A tyrosine on a helix of the bacteriophage SPP1 head-tail adaptor, the target here, lies against several loops of the starting antibody Fv. The structures are computed, as is every verdict on whether an edit strengthens, weakens or maintains binding.

Target sequence: MLVQLLFSIFIKIIKTKQIMAKKTFKDTDGTSFQDVVITTSVANLTKIFGEPDNNNTGEDKVNFVWDMETDEGNVFTIYDWKVGRPLDLDEPVEWHIGARSRSIASDASYEILRELGNLFD

Starting Fv: VH: QVQLVQSGSELKKPGASVRISCKASGYSSAAILINWVRQAPGQGLEWMGWINTATGKTTYAQAFTGRFVFSLDTSVNTAYLQINSLEAGDTAVYYCARPKNQYSLYFQYWGQGTLVTVSS VL: QSALTQPPSASGSPGQSVTISCTGTSSEVDSLNFVSWYQQHPGSAPKLIIYEVRKRPSGVPDRFSGSKSGNTASLTVSGLQAEDEADYYCSSPLSNYRWVFGGGTKLTVL

Computed backbone of the complex, before any changes:
Amino acid sequence: MLVQLLFSIFIKIIKTKQIMAKKTFKDTDGTSFQDVVITTSVANLTKIFGEPDNNNTGEDKVNFVWDMETDEGNVFTIYDWKVGRPLDLDEPVEWHIGARSRSIASDASYEILRELGNLFD
Amino acid sequence: QVQLVQSGSELKKPGASVRISCKASGYSSAAILINWVRQAPGQGLEWMGWINTATGKTTYAQAFTGRFVFSLDTSVNTAYLQINSLEAGDTAVYYCARPKNQYSLYFQYWGQGTLVTVSS
Amino acid sequence: QSALTQPPSASGSPGQSVTISCTGTSSEVDSLNFVSWYQQHPGSAPKLIIYEVRKRPSGVPDRFSGSKSGNTASLTVSGLQAEDEADYYCSSPLSNYRWVFGGGTKLTVL
């Protein structure tokens, strides 16, 4: 029973990683804002992608950053821009998508929306 | 639980205007894209654009920039499609459709369709 | 015209399997990771049967399945039944929250 449960959890984790955007250790140098945004909360992004880099003081240009890669391994970033105050974790925020191209940013945004949609199913 | 109920069929002459309604019931009031889809007789589905129920922002497919106007009355949870200067080629069934939730990229809920017939 | 191409017709006998293709014809639909499929019976509104390539909404029988390979998505209807006779449309989002439908496939059950 326990071994089969752990195996089932393991298979689900593997399947999830094969078809979702994920945090990356890849170099994000050369990414920039591509006029693509997603509106959601810090809490929601943390639930689907884990913990961001953060300094939620409002004193820096960003409060939160996720360094990410798409299903196909293309790097992108998710960050708030010049909010000027700390964010409440549950408030909706307009997140900038940084990428090396508009096409990558568009793909990334839809992958993020897919994971958000799954979260609220 | 979400239901989209559209107004009844319309028979119009060229040059007139028509306004189709799409009333939502049994749903949350979260920001949702109400999409409009046209189907001419014997033809396929054609995406026309959407209106955002929270902001009123609209997007139109290129072929529908002009005589087609999306609007809202949030007090009665109703979206509208207005077609001005009707032409014979506007004869079609018009559907409203929406995603399951604000994050979905697929149309879970559809209205029953409204037939607009334009003839002289 | 459409960025998604479907065959105009398909047919099969009861109990057989039929596969309907949906091919991206432009860079706007090159991944097809978000394709959805709609079934439409005559006189009725479309009904969602597959989303995100292979997921089924509640109430859709598992004899409907989806897949993709390269720039082609596929809908397979197995154990074909008379009520499966309908028009089938694929759809995909494009950039900036815009959508496209394929031209549709008329499935005939022989």

Numbering runs sequentially along each chain, with no antibody scheme. Binder residues are marked heavy or light. Each variant is compared with the template, the best design so far.

## Variant 1: heavy 103

Could you assess whether heavy Tyr103Phe makes a better or a worse binder?

Prediction: A much worse binder. In the template, this CDR-H3 tyrosine rests against target Leu113, Leu116, Gly117 and Phe120. Phenylalanine keeps the ring, yet the variant cannot be placed reliably. The hydroxyl seems to matter, although these nonpolar contacts do not show why.

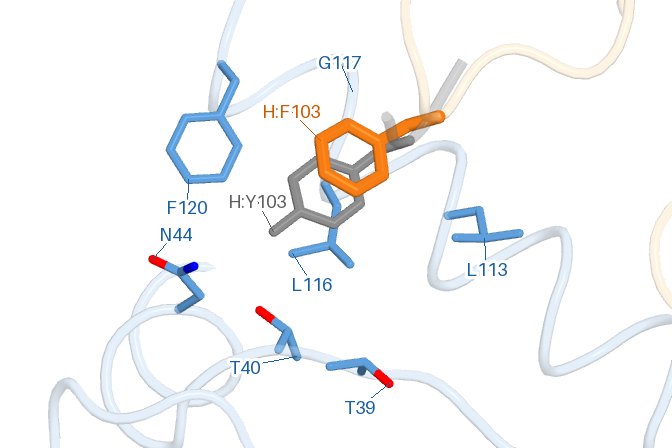
Heavy Tyr103Phe near target Leu113, Leu116 and Phe120, with the old side chain gray, the new one orange and target residues blue. These views use one predicted model apiece and draw its polar contacts as dashes; the text goes by what most predictions agree on, which may be fewer bonds.

## Variant 2: heavy 103, light 95

Is heavy Tyr103His with light Ser95Asn expected to increase affinity?

Prediction: No; a large decrease is expected. Light Ser95 only grazes target Ser106 and Tyr110, whereas histidine puts a smaller, more polar ring at a hydrophobic patch. No dependable pose emerges. The heavy edit is the likelier cause, but it is not isolated.

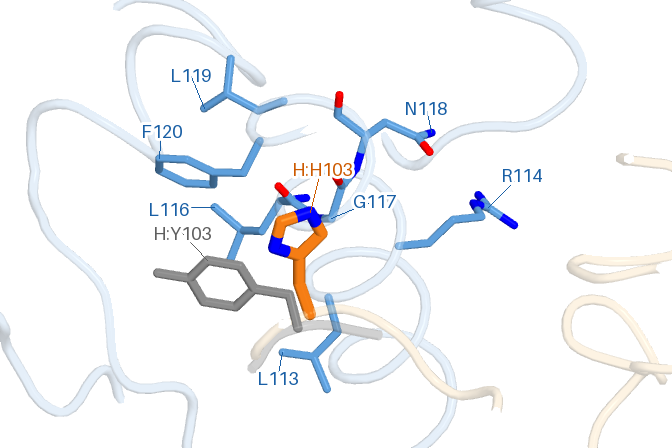
Heavy Tyr103His, overlaid on the template's pose, near target Leu113, Leu116 and Phe120.

## Variant 3: heavy 103, light 98

Do heavy Tyr103Lys and light Arg98Gln leave binding better or worse than the template's?

Prediction: Far worse. Light Arg98 has only a glancing contact with target Tyr110. Lysine trades an aromatic face for a flexible, charged chain, plausibly a poor match for the target's leucines. The binding mode becomes uncertain, and either edit could contribute.

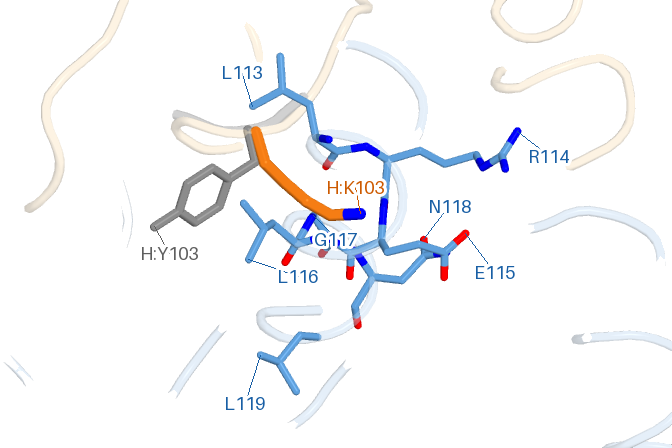
Heavy Tyr103Lys, overlaid on the template's pose, near target Leu113, Leu116 and Gly117.

## Variant 4: heavy 105, light 97

Does the variant with heavy Leu105Ile and light Tyr97Asp bind more tightly than the template?

Prediction: No, less tightly. Both original residues lean on target Tyr110; light Tyr97 also makes a backbone hydrogen bond with it and touches target Leu113. Isoleucine moves a branch and aspartate replaces a ring with a charge, so either might spoil the packing. No clear pose remains.

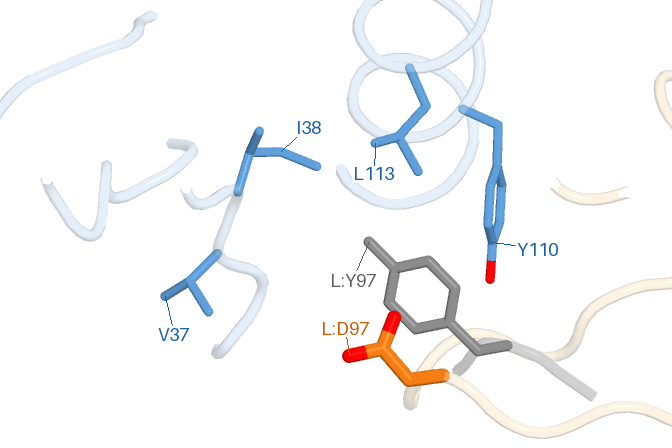
Light Tyr97Asp near target Ile38, Tyr110 and Leu113.

## Variant 5: light 34

Would light Phe34His make a better or a worse binder?

Prediction: A much worse binder. This CDR-L1 phenylalanine lies across target Tyr110, Glu111 and Arg114. With histidine, the model finds no convincing arrangement, suggesting that this stretch of helix prefers the larger, nonpolar ring.

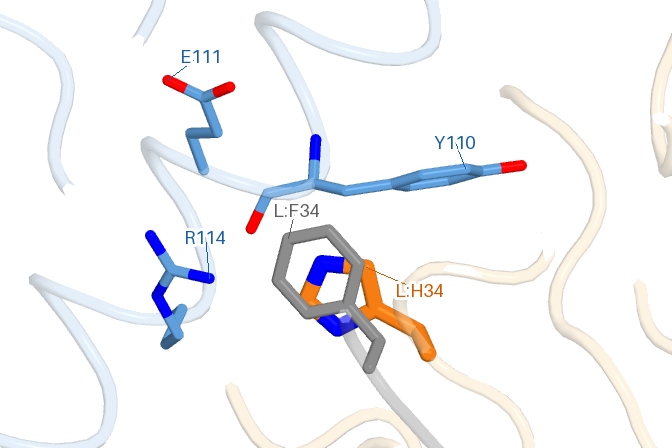
Light Phe34His near target Tyr110, Glu111 and Arg114.

## Variant 6: heavy 101, light 98

Is heavy Asn101Arg with light Arg98Gln expected to raise affinity?

Prediction: No; a steep drop is expected. Heavy Asn101 skims target Gly117, Phe120 and Asp121, and light Arg98 skims target Tyr110. Arginine could in principle pair with the aspartate, but no trustworthy pose forms. Such faint starting contacts do not explain the loss.

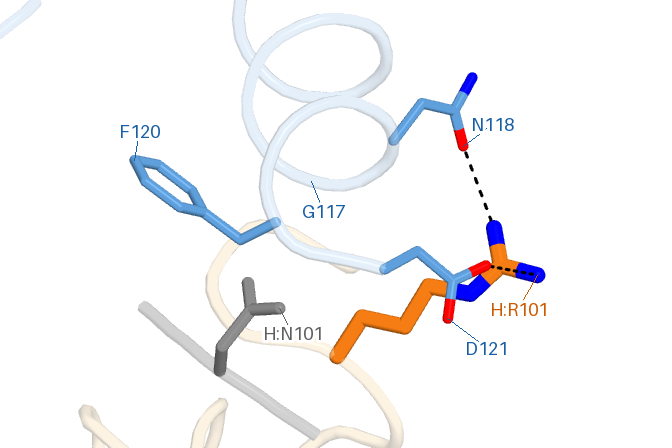
Heavy Asn101Arg near target Gly117, Phe120 and Asp121.

## Variant 7: heavy 58, light 93

Do heavy Thr58Gln and light Pro93Tyr leave binding better or worse?

Prediction: Better. Heavy 58 makes no lasting target contact with either side chain. Light Pro93 touches target Tyr110, while the larger tyrosine also reaches target Leu113. That added packing may help, though the edits are not separated.

The pose also shifts. Heavy Lys57 gains a salt bridge to target Glu94, heavy Tyr103 a hydrogen bond to target Asn44, and light Asp30 one to target Tyr110. Heavy Lys100 loses its salt bridge to target Asp121, and heavy Tyr103 leaves target Leu113 and Gly117. Both edits enter the template.

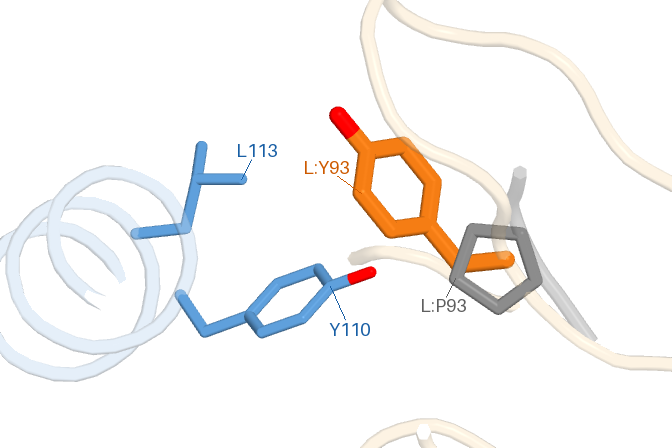
Light Pro93Tyr near target Tyr110 and Leu113, with the old binder overlaid on the new pose.

## Variant 8: light 95 and 96

Does the variant with light Ser95Gly and Asn96Ser bind more tightly?

Prediction: No, far less tightly. In the shifted pose, light Ser95 hydrogen-bonds to target Arg102, and light Asn96 to the backbone of target Asp35 and Val37. Shortening both side chains may forfeit these bonds and loosen CDR-L3; the resulting placement is unreliable.

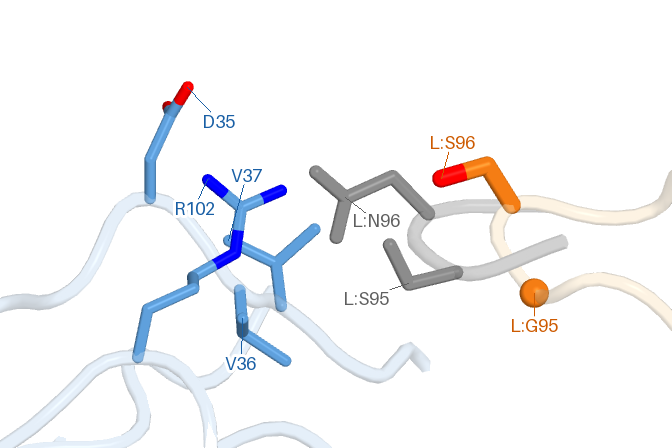
Light Ser95Gly and Asn96Ser near target Asp35, Val37 and Arg102.

## Variant 9: light 31 and 97

Would light Ser31Ile with Tyr97Ile make a better or a worse binder?

Prediction: A much worse binder. Light Ser31 sits against target Tyr110. Light Tyr97 now covers target Ile38, Thr39 and Leu113 and hydrogen-bonds to the Thr39 backbone. Isoleucine lacks its reach and hydroxyl, but added bulk at light 31 could also explain why no pose settles.

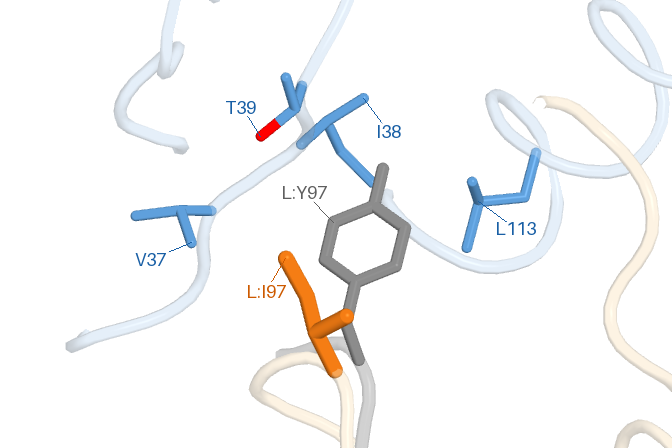
Light Tyr97Ile, overlaid on the template's pose, near target Ile38, Thr39 and Leu113.

## Variant 10: light 96

Is light Asn96Phe expected to increase affinity?

Prediction: No; a large decrease is expected. Phenylalanine is bulkier and cannot reproduce an amide's hydrogen bonds to the backbone of target Asp35 and Val37. This edit alone leaves the pose in doubt, suggesting that the asparagine anchors the loop.

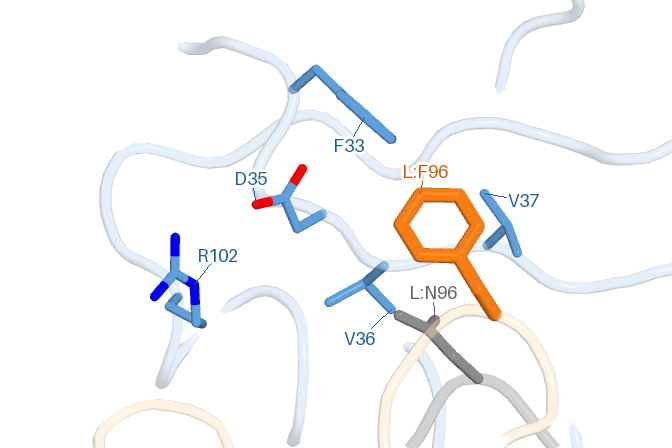
Light Asn96Phe near target Asp35, Val36 and Val37.

## Variant 11: light 30 and 95

Do light Asp30Glu and Ser95Asn leave binding better or worse?

Prediction: Better. Light 30 exchanges its hydrogen bond to target Tyr110 for a salt bridge with target Arg102 and packing against Ser106, probably through glutamate's extra length. Light 95 gives up target Arg102, instead hydrogen-bonding to target Ser106 and Ser109 and nestling against Ser106 and Tyr110.

Both edits are carried forward and share the credit. Light Ser95Asn also appears in variant 2, but with a different template and companion edit.

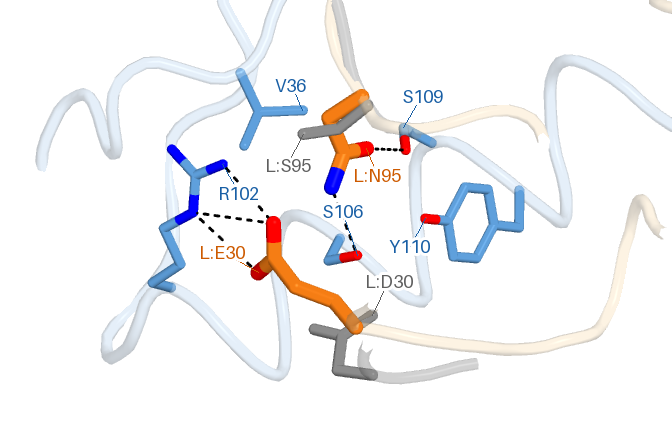
Light Asp30Glu and Ser95Asn near target Arg102, Ser106, Ser109 and Tyr110.

## Variant 12: light 31

Does the light Ser31Asn variant bind more tightly?

Prediction: No, about as tightly. Serine's contact with target Tyr110 gives way to faint contacts with target Ser106 and Asp107. Either small polar residue appears acceptable, and the template keeps serine.

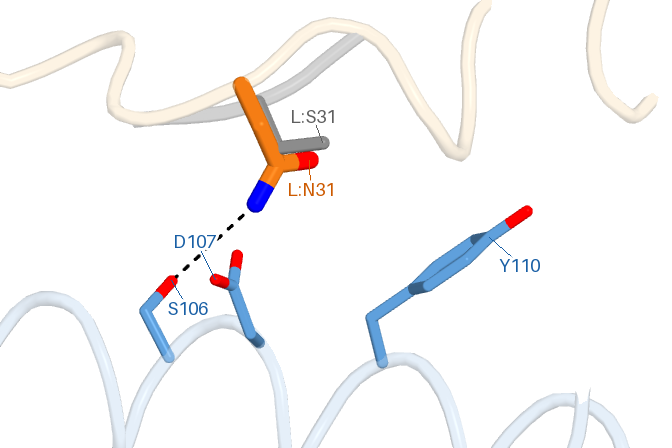
Light Ser31Asn near target Ser106, Asp107 and Tyr110.

## Variant 13: light 94 and 96

Would light Leu94Val with Asn96Gln make a better or a worse binder?

Prediction: A much worse binder, with no well-defined pose. Light Leu94 merely brushes target Tyr110, while light Asn96 bonds to the backbone of target Asp35 and Val37 and rests on Val37. Glutamine keeps the amide but may hold it too far out. The valine's share is unknown.

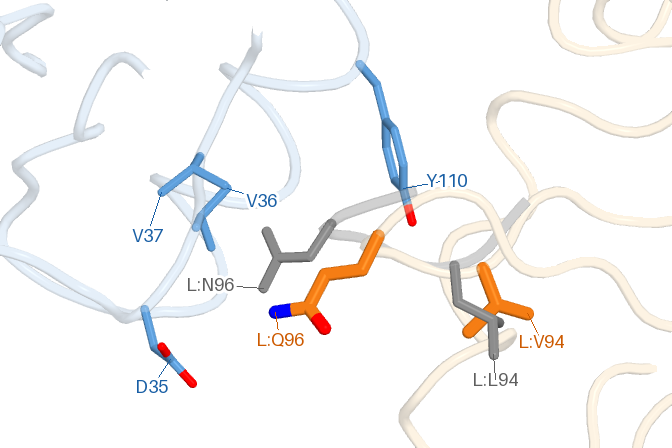
Light Leu94Val and Asn96Gln near target Asp35, Val37 and Tyr110.

## Variant 14: heavy 104

Is heavy Ser104Leu expected to raise affinity?

Prediction: Yes, an increase is expected. Serine has no consistent target contact, whereas leucine reaches target Gly117 and Asp121, plausibly filling room that glycine leaves on the helix. Heavy Asn101 gains a hydrogen bond to the backbone of target Phe120, while heavy Tyr103 loses its hydrogen bond and packing with target Thr40. Leucine joins the template.

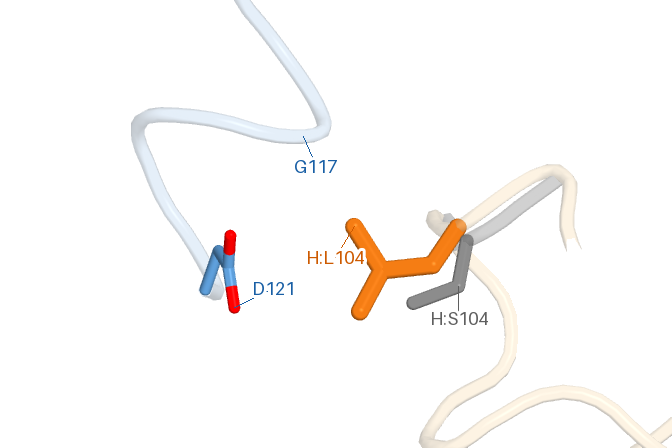
Heavy Ser104Leu near target Gly117 and Asp121.

## Variant 15: heavy 103, light 97

Do heavy Tyr103Gly and light Tyr97Leu leave binding better or worse?

Prediction: Far worse. Heavy Tyr103 hydrogen-bonds to target Asn44 and lies against Leu116 and Phe120. Light Tyr97 covers target Ile38 and Thr39 and bonds to the latter's backbone. Removing both rings and hydroxyls probably weakens two separate footholds, and the model cannot position the variant with confidence.

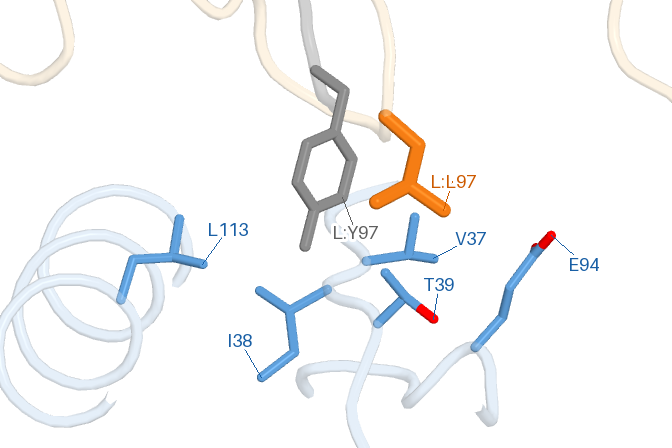
Light Tyr97Leu near target Val37, Ile38 and Thr39.

## Variant 16: heavy 106, light 33

Does the variant with heavy Tyr106Arg and light Asn33Ser bind more tightly?

Prediction: Yes, more tightly. Heavy Tyr106 hardly reaches target Asp121, but arginine forms a salt bridge with this terminal acidic residue. Light 33 goes from resting on target Tyr110 to just skirting Tyr110 and Arg114. The charge pair is the likelier source of the gain, though neither edit is tested alone. Both are kept.

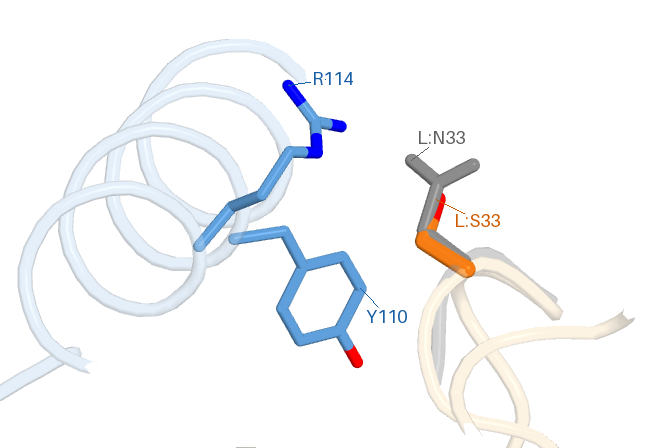
Light Asn33Ser near target Tyr110 and Arg114.

## What the target wants

Variant 16 is the best design overall, with a confidently modelled interface and predicted binding far better than the start's. It carries heavy Thr58Gln, Ser104Leu and Tyr106Arg, and light Asp30Glu, Asn33Ser, Pro93Tyr and Ser95Asn.

Final Fv: VH: QVQLVQSGSELKKPGASVRISCKASGYSSAAILINWVRQAPGQGLEWMGWINTATGKQTYAQAFTGRFVFSLDTSVNTAYLQINSLEAGDTAVYYCARPKNQYLLRFQYWGQGTLVTVSS VL: QSALTQPPSASGSPGQSVTISCTGTSSEVESLSFVSWYQQHPGSAPKLIIYEVRKRPSGVPDRFSGSKSGNTASLTVSGLQAEDEADYYCSSYLNNYRWVFGGGTKLTVL

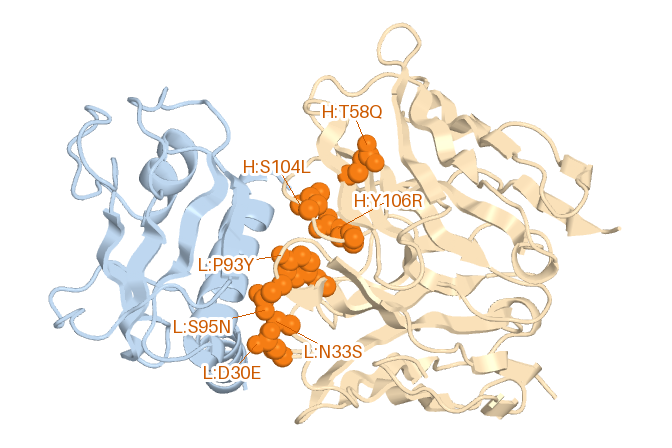
The final complex, with the target pale blue, the binder pale orange and side chains that differ from the start as orange spheres.

The predictions favor nonpolar cover around target Tyr110 and Leu113, supplied by the rings of light Phe34 and Tyr93, with heavy Leu105 on Leu113. Farther along, they favor leucine at heavy 104 over target Gly117, and tyrosine at heavy 103, touching target Phe120 and bonding to Asn44.

Around this core, the favored design places opposite charges at both ends: light Glu30 against target Arg102, and heavy Arg106 against target Asp121. Short amides supply hydrogen bonds, from light Asn95 to target Ser106 and Ser109, light Asn96 to the backbone of target Asp35 and Val37, and heavy Asn101 to that of target Phe120. Light Tyr97 holds the target strand at Ile38 and Thr39.

The predictions argue against replacing heavy Tyr103, light Phe34 or light Asn96, each sensitive to a single edit. Replacing light Tyr97 also looks unfavorable, although it is only ever changed alongside another residue. Even close chemical relatives, such as phenylalanine for heavy Tyr103, can carry a large predicted cost.